# Side-chain replacements in a minibinder against a Pseudomonas phage tail protein

The starting design was a 65-residue minibinder, modelled with two helices lying against a phage tail protein from Pseudomonas.

Target sequence (possibly one domain of the protein): MRRYGRVDQDRIVEFFETDGDITQMFHPSIIWAEVTDHPEVQLGWVATKTDGVWAFAAYVPPPPTEQELIDQAQLQKWQLLNGAANWLLLNSLQFKADINVATPEEQSLLHAHKLYSIAVSDIDKQPGYPATIVWPVAPY

Starting binder: SEPLRDMRRALRHFIEALREEYRDEPGIQAALIREEFEGHAEILRKYYPSLSRETIERIFDELMQ

The two are predicted to dock like this:
Amino acid sequence: MRRYGRVDQDRIVEFFETDGDITQMFHPSIIWAEVTDHPEVQLGWVATKTDGVWAFAAYVPPPPTEQELIDQAQLQKWQLLNGAANWLLLNSLQFKADINVATPEEQSLLHAHKLYSIAVSDIDKQPGYPATIVWPVAPY
Amino acid sequence: SEPLRDMRRALRHFIEALREEYRDEPGIQAALIREEFEGHAEILRKYYPSLSRETIERIFDELMQ
């Protein structure tokens, strides 16, 4: 029993097993690479034919662009700031501080929350932005 | 393995490839594909002898819909 991978745009997209002549069984425009002796080959692998010999490699996606990294960072920043704002309101922590009924522990938490929110807001000021970001850890 | 599943896969690929080949002839495309199917079906019966010609034609007709 021989195993074949269908090659489409240099990628393995389907497996088929047969003892038959695969070139007679399928339309001649369809490319089949024999993978019988390549059990490691998976869907999505790159298949390249050079001088009649097939070679296979796992697909390595390209690294993100700088703009993709910026977009990811802006989304994370907005999610963190929205979470922080909602938490502060739902716990009434600023209101407690404003009318002098916050405990010492609540006052320390409010201060840490403000420092956290400022650090997240300023994420684009980190030296490694946007490629290497150290996200602040929420105090809550 | 399963002959019906393998036959359906082979016929699907056959039809898809011929639709692309005859993409510029939509008025007669189905007739051209059927003409080529008549010869190709006999090749496929060689590799799937448990399937009748009637069964292969039924699968072909379903896929042409």
């Amino acid at each position: 029993m021989r195993r074949y991978g269908r090659v489409d745009q240099d990628r393995i997209v389907e497996f088929f097993e047969t003892d038959g002549d695969i070139t007679q069984m399928f339309h001649p425009s369809i490319i089949w690479a024999e993978v019988t002796d390549h059990p490691e080959v998976q869907l999505g692998w790159v298949a390249t034919k050079t001088d009649g010999v097939w070679a296979f490699a796992a697909y390595v996606p390209p690294p993100p662009t700088e703009q993709e990294l910026i977009d990811q960072a802006q989304l994370q920043k907005w999610q963190l700031l929205n979470g922080a704002a909602n938490w502060l309101l739902l716990n009434s922590l600023q209101f407690k501080a404003d009318i002098n009924v916050a405990t010492p522990e609540e006052q320390s938490l409010l201060h840490a929350h403000k420092l956290y929110s400022i650090a997240v807001s300023d994420i684009d000021k980190q030296p490694g932005y946007p490629a290497t970001i150290v996200w602040p850890v929420a105090p809550y | 393995s399963e002959p019906l599943r393998d036959m359906r896969r082979a016929l699907r690929h056959f039809i898809e490839a011929l639709r692309e080949e005859y993409r510029d002839e939509p008025g007669i495309q189905a007739a051209l594909i059927r003409e080529e199917f008549e010869g190709h079906a006999e090749i496929l019966r060689k590799y799937y002898p448990s399937l009748s010609r009637e069964t292969i034609e039924r699968i072909f007709d379903e896929l042409m819909q």

Binder helix 1 ran from the target's strand residues E14 to F16 across to its loop residues F26, H27 and I30. Helix 2 and the loop after it covered the target's helical Q24 and M25. All structures and outcomes came from predicting complexes and comparing their interfaces, not from measurement. Each variant was built on the baseline, the best design up to that point, and compared with it.

1. D6→N, H13→I and I43→T together reduced predicted binding. In the baseline, binder D6 touched target F16, and binder I43 touched target Q24. Binder H13 lay among target R6, E14, F26 and I30, making a hydrogen bond to E14 that an isoleucine side chain cannot form. That may have mattered, but the variant could not be placed reliably, and no replacement was isolated.

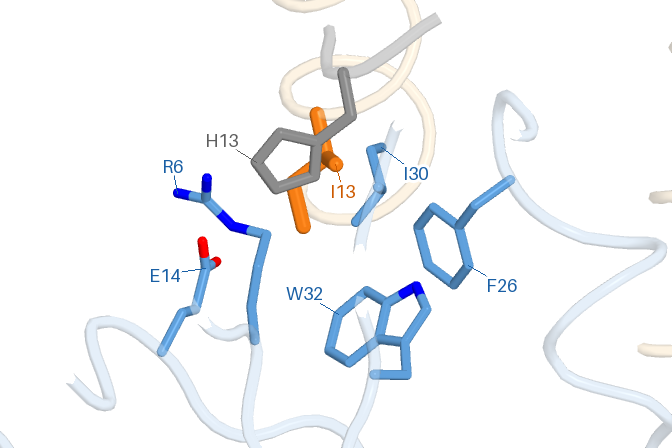
H13→I beside target R6, E14, F26, I30 and W32, with the old side chain gray, the new one orange and target residues blue. Dashes in these pictures mark polar contacts in a single prediction; only those that persist from model to model count as bonds in the text.

2. A10→P, in helix 1, gave a predicted gain and became the baseline. Alanine had reached only target F26, whereas proline touched F16 as well. Binder R9 also gained contact with target F26, while binder D6 lost its contact with target F16. Proline usually strains a helix, so the added nonpolar contact presumably outweighed that cost.

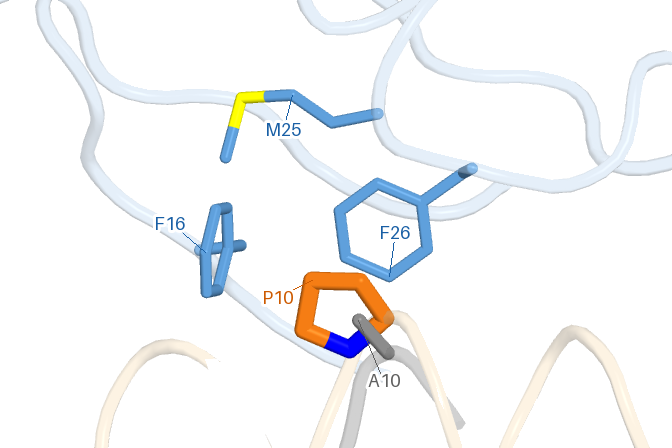
A10→P beside target F16, M25 and F26.

3. R9→I, A17→T and H40→Q made the design much less likely to bind, by the model. Binder R9 had formed a salt bridge with target E14 and a hydrogen bond to the backbone of F15, neither possible for isoleucine's side chain. Binder A17 had touched target H27, and binder H40 had hydrogen-bonded to the backbone of target M25. No dependable structure emerged to show which contacts survived.

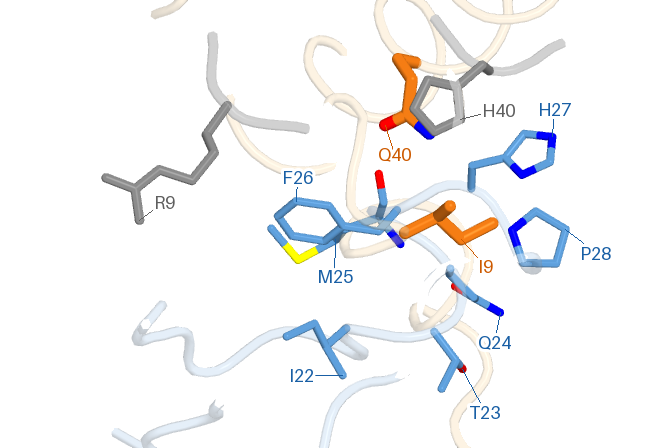
R9→I and H40→Q, overlaid on the baseline pose, with target I22 through P28.

4. With P10→K, L44→K and Y47→F, the modelled interface deteriorated sharply. The binder's placement became uncertain. Lysines brought charge to positions that had met target F16, F26 and M25, plausibly a poor match for those nonpolar side chains. Phenylalanine also lacked the hydroxyl of binder Y47, which had hydrogen-bonded to target Q24.

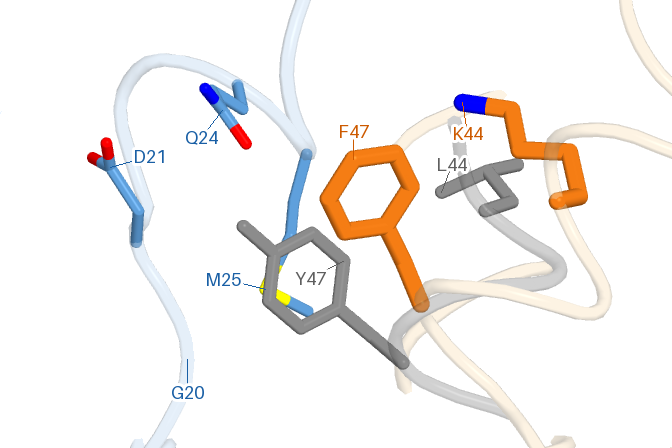
Y47→F and L44→K, overlaid on the baseline pose, with target G20, D21, Q24 and M25.

5. P10→M, A17→Q and E21→L, all in helix 1, brought a large predicted loss. Binder P10 had rested against target F16 and F26, while binder A17 met target H27 and E21 only grazed it. Longer side chains at 10 and 17 may have crowded the interface, but the model offered no reliable arrangement to check this against.

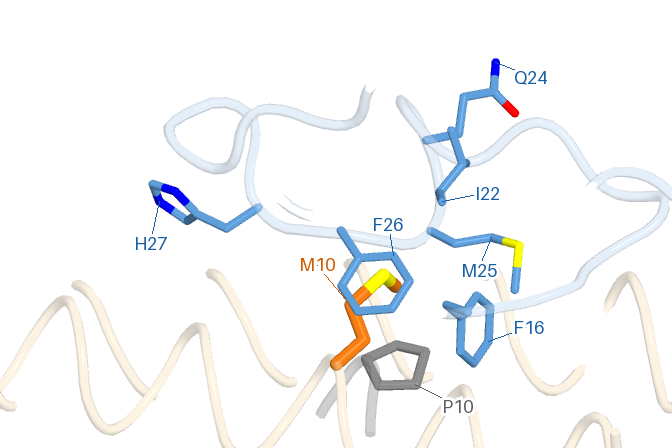
P10→M, overlaid on the baseline pose, near target F16, M25, F26 and H27.

6. E2→R was far inferior by the score. Binder E2, at the start of helix 1, had made no consistent contact with the target, and the variant could not be positioned with confidence. The contacts did not explain this result.

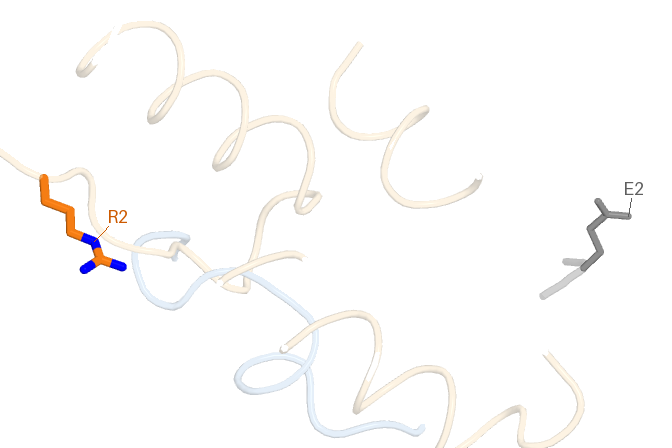
E2→R, overlaid on the baseline pose, with no target residue close enough to draw.

7. P10→F, F14→N and Y48→I greatly reduced predicted binding. Binder F14 had leaned on target H27, and binder Y48, in the loop, on target M25. Both aromatic rings were removed, while a bulky one was added where P10 had met target F16 and F26. Lost packing or crowding could have been responsible, but the predicted complex was too uncertain to tell.

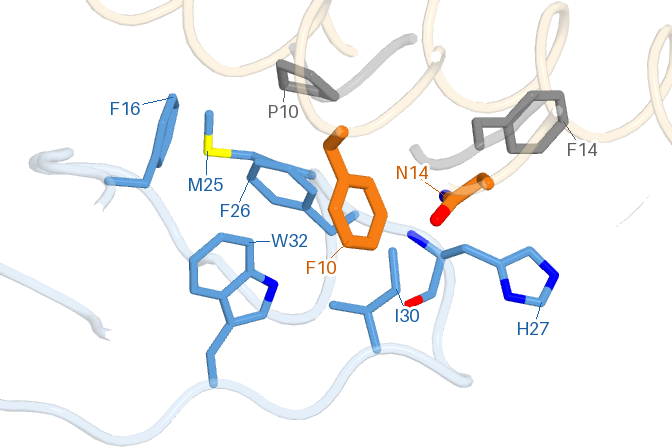
P10→F and F14→N, overlaid on the baseline pose, near target F16, M25, F26 and H27.

8. A large predicted loss followed R9→F, L44→G and Y47→E. Phenylalanine could not keep binder R9's polar bonds to target E14 and F15, and glycine left no side chain to cover target M25. Glutamate replaced a ring that had lain across target G20, D21, Q24 and M25. Any of these could have contributed, and the binder had no trustworthy placement.

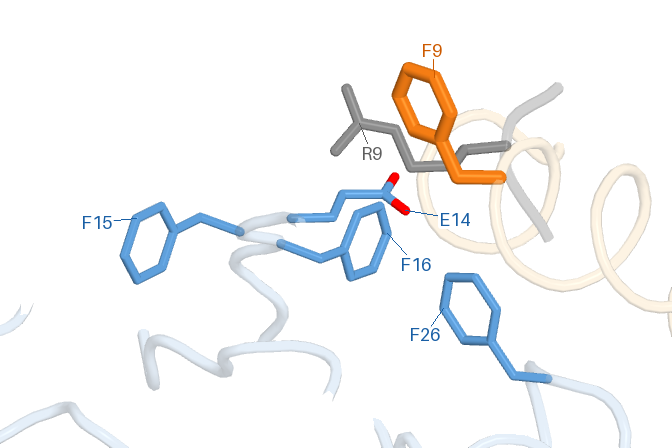
R9→F, overlaid on the baseline pose, with target E14, F15, F16 and F26.

9. R9→Q, P10→I and E38→L greatly improved predicted binding, and all three entered the baseline. Binder Q9 gave up the salt bridge but hydrogen-bonded to target E14 and the F15 backbone. Binder I10 reached target M25 in addition to F16 and F26, and binder D6 again touched target F16. Position 38, in helix 2, made no steady contact before or after. Isoleucine plausibly filled the nonpolar patch better while relieving helix strain, although its contribution was not isolated here.

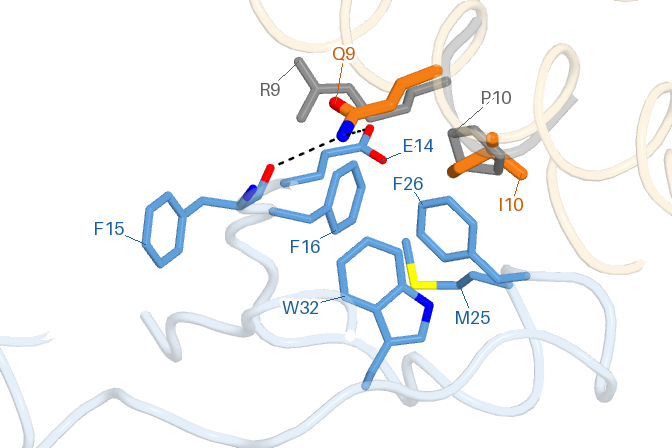
R9→Q and P10→I beside target E14, F15, F16, M25 and F26.

10. H13→E, A17→F and L44→E left the design far less likely to bind, by the model. No reliable complex was obtained. Judging from the baseline, glutamate at 13 would have faced the like charge of target E14, and glutamate at 44 the nonpolar target M25. Phenylalanine at 17 may have been too large beside target H27.

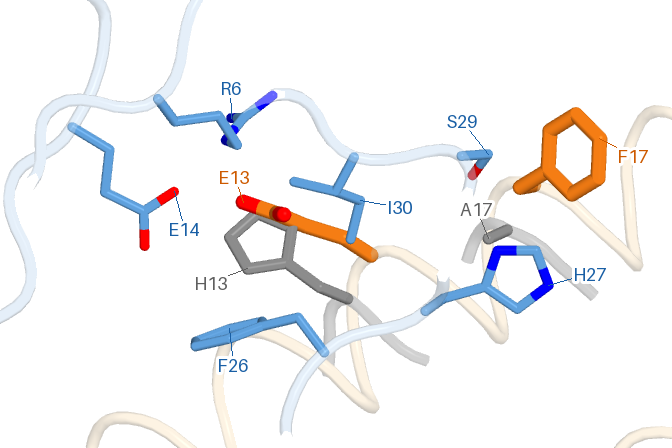
H13→E and A17→F, overlaid on the baseline pose, near target R6, E14, F26, H27 and I30.

11. Q9→R left predicted binding essentially unchanged, so Q9 stayed. Arginine restored the salt bridge with target E14 and, like glutamine, bonded to the F15 backbone and touched F16. A positive charge therefore seemed optional here, which suggested that the gain in variant 9 came from I10, L38 or both.

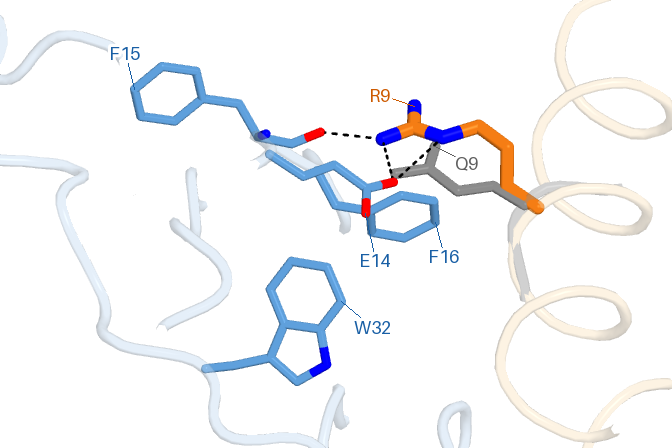
Q9→R beside target E14, F15, F16 and W32.

12. E2→R, now made on the baseline from variant 9, gave neither a clear predicted gain nor a loss, and was not kept. Unlike glutamate, the arginine touched target M1 and hydrogen-bonded to the backbone of target E17, without evident benefit. The contrast with variant 6 showed that a replacement's computed effect can depend on the rest of the binder.

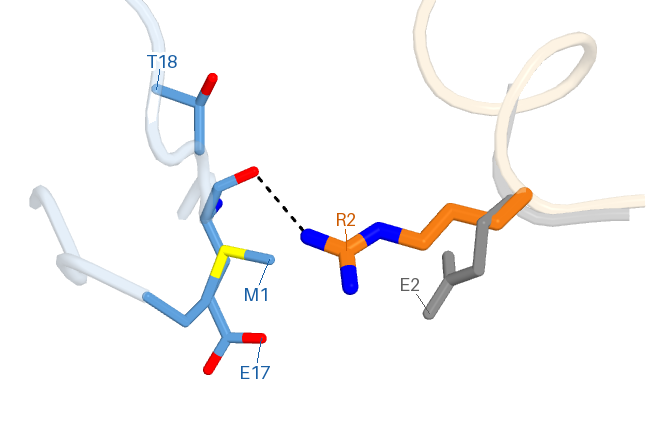
E2→R beside target M1, E17 and T18.

13. With I10→L, the modelled interface deteriorated. Leucine met the same target residues as isoleucine, F16, M25 and F26, but binder F14 lost its contact with target H27. Since the two side chains are isomers, shape was the likely cause, with the different branching perhaps altering how helix 1 sat. I10 was retained.

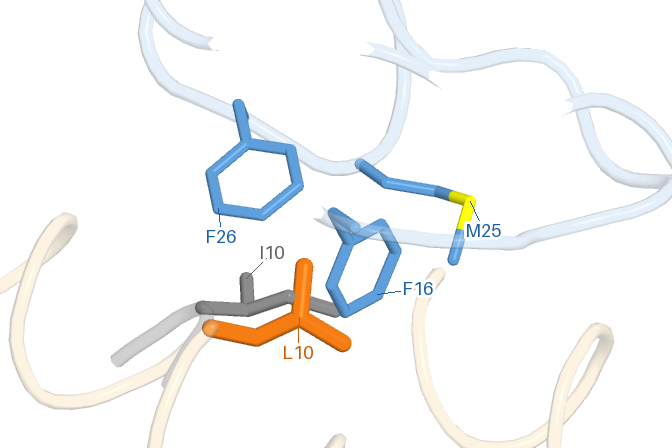
I10→L beside target F16, M25 and F26.

14. I43→Q, in helix 2, was about level with the baseline by the score and was not adopted. Isoleucine had rested against target Q24, whereas glutamine hydrogen-bonded to it. Binder Y47 meanwhile lost its own bond to Q24, so one interaction apparently substituted for another.

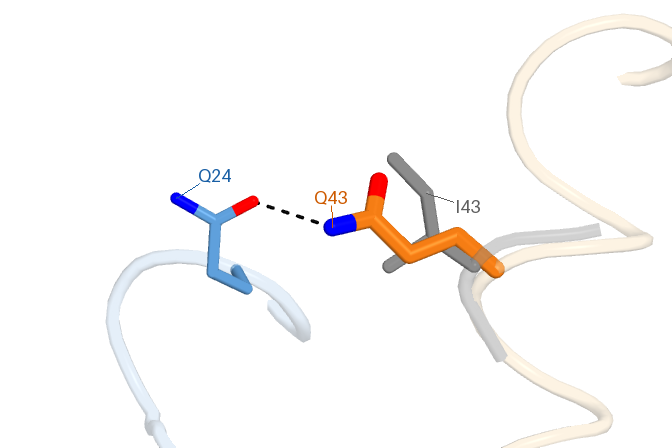
I43→Q beside target Q24.

15. Q9→R, L18→H and Y47→Q reduced predicted binding. Binder R9 formed its salt bridge with target E14, and binder H18 touched target H27 as leucine had. Binder Q47 kept only target M25, losing G20 and Q24. Binder H40 moved its backbone hydrogen bond from target M25 to Q24 and no longer lay against M25. Target H27 lost contact with binder F14 but gained a hydrogen bond from binder E21. Because Q9→R alone had been neutral, the loss probably involved position 18, 47 or both.

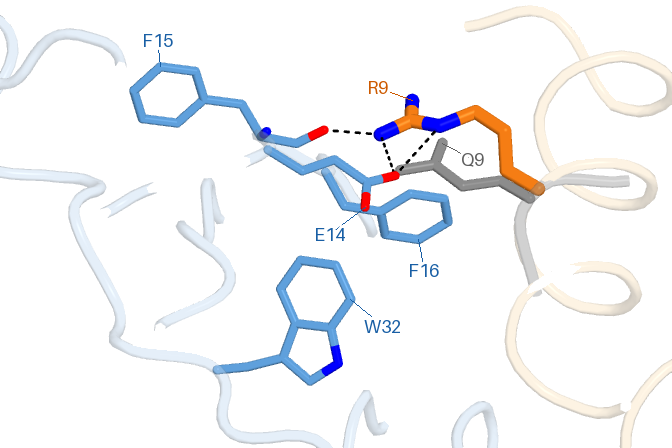
Q9→R in this variant, beside target E14, F15, F16 and W32.

16. After R45→Q, predicted binding was about the same, and the baseline stood. Neither side chain at this helix 2 position engaged the target consistently, which fitted the lack of effect.

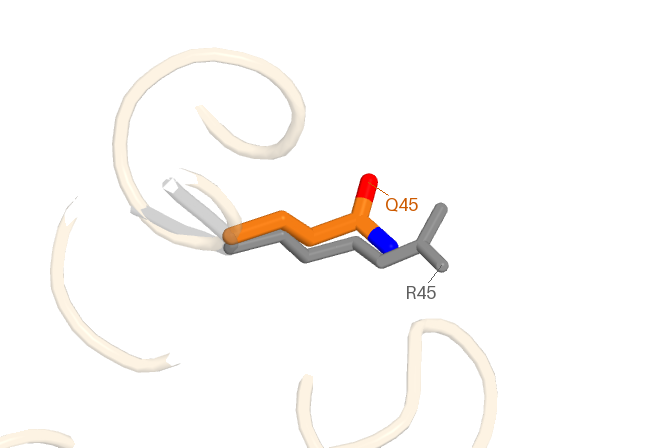
R45→Q, with no target residue close enough to draw.

The best design overall was variant 9, which differed from the start by R9→Q, A10→I and E38→L. It was far superior to the start by the score, and its interface was predicted with confidence.

Final binder: SEPLRDMRQILRHFIEALREEYRDEPGIQAALIREEFLGHAEILRKYYPSLSRETIERIFDELMQ

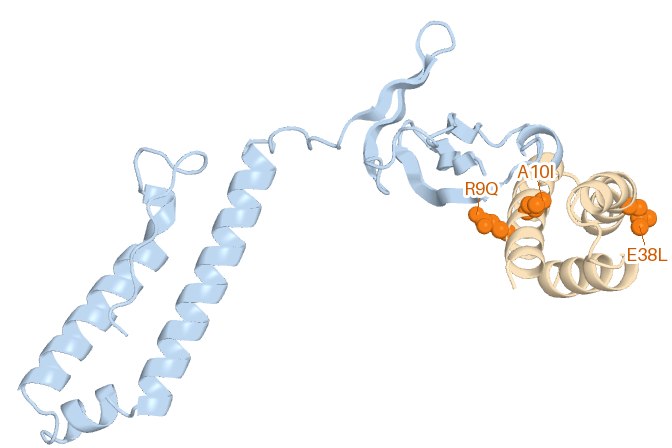
The final complex, with the target pale blue, the binder pale orange and the side chains that differ from the start as orange spheres.

On helix 1, the predictions favored a nonpolar side chain of the proper shape at binder position 10, against target F16, M25 and F26. Isoleucine ranked above leucine, and proline above alanine, in direct comparisons. Position 9 accepted glutamine or arginine, each able to bond with target E14 and the F15 backbone. The best design also kept H13 hydrogen-bonded to target E14, with F14, a small A17 and L18 around target H27.

On helix 2 and the following loop, the favored arrangement covered target M25 with binder H40, nonpolar L44 and aromatic Y47 and Y48, while position 43 could meet target Q24 with isoleucine or glutamine. The predictions disfavored variants with charge at 10 or 44, acid at 13 or 47, nonpolar residues at 9 or 13, or larger side chains at 17. Those replacements were tried only in combinations, so each warning is tentative. Adding a salt bridge at 9 or a hydrogen bond at 2 brought no predicted gain.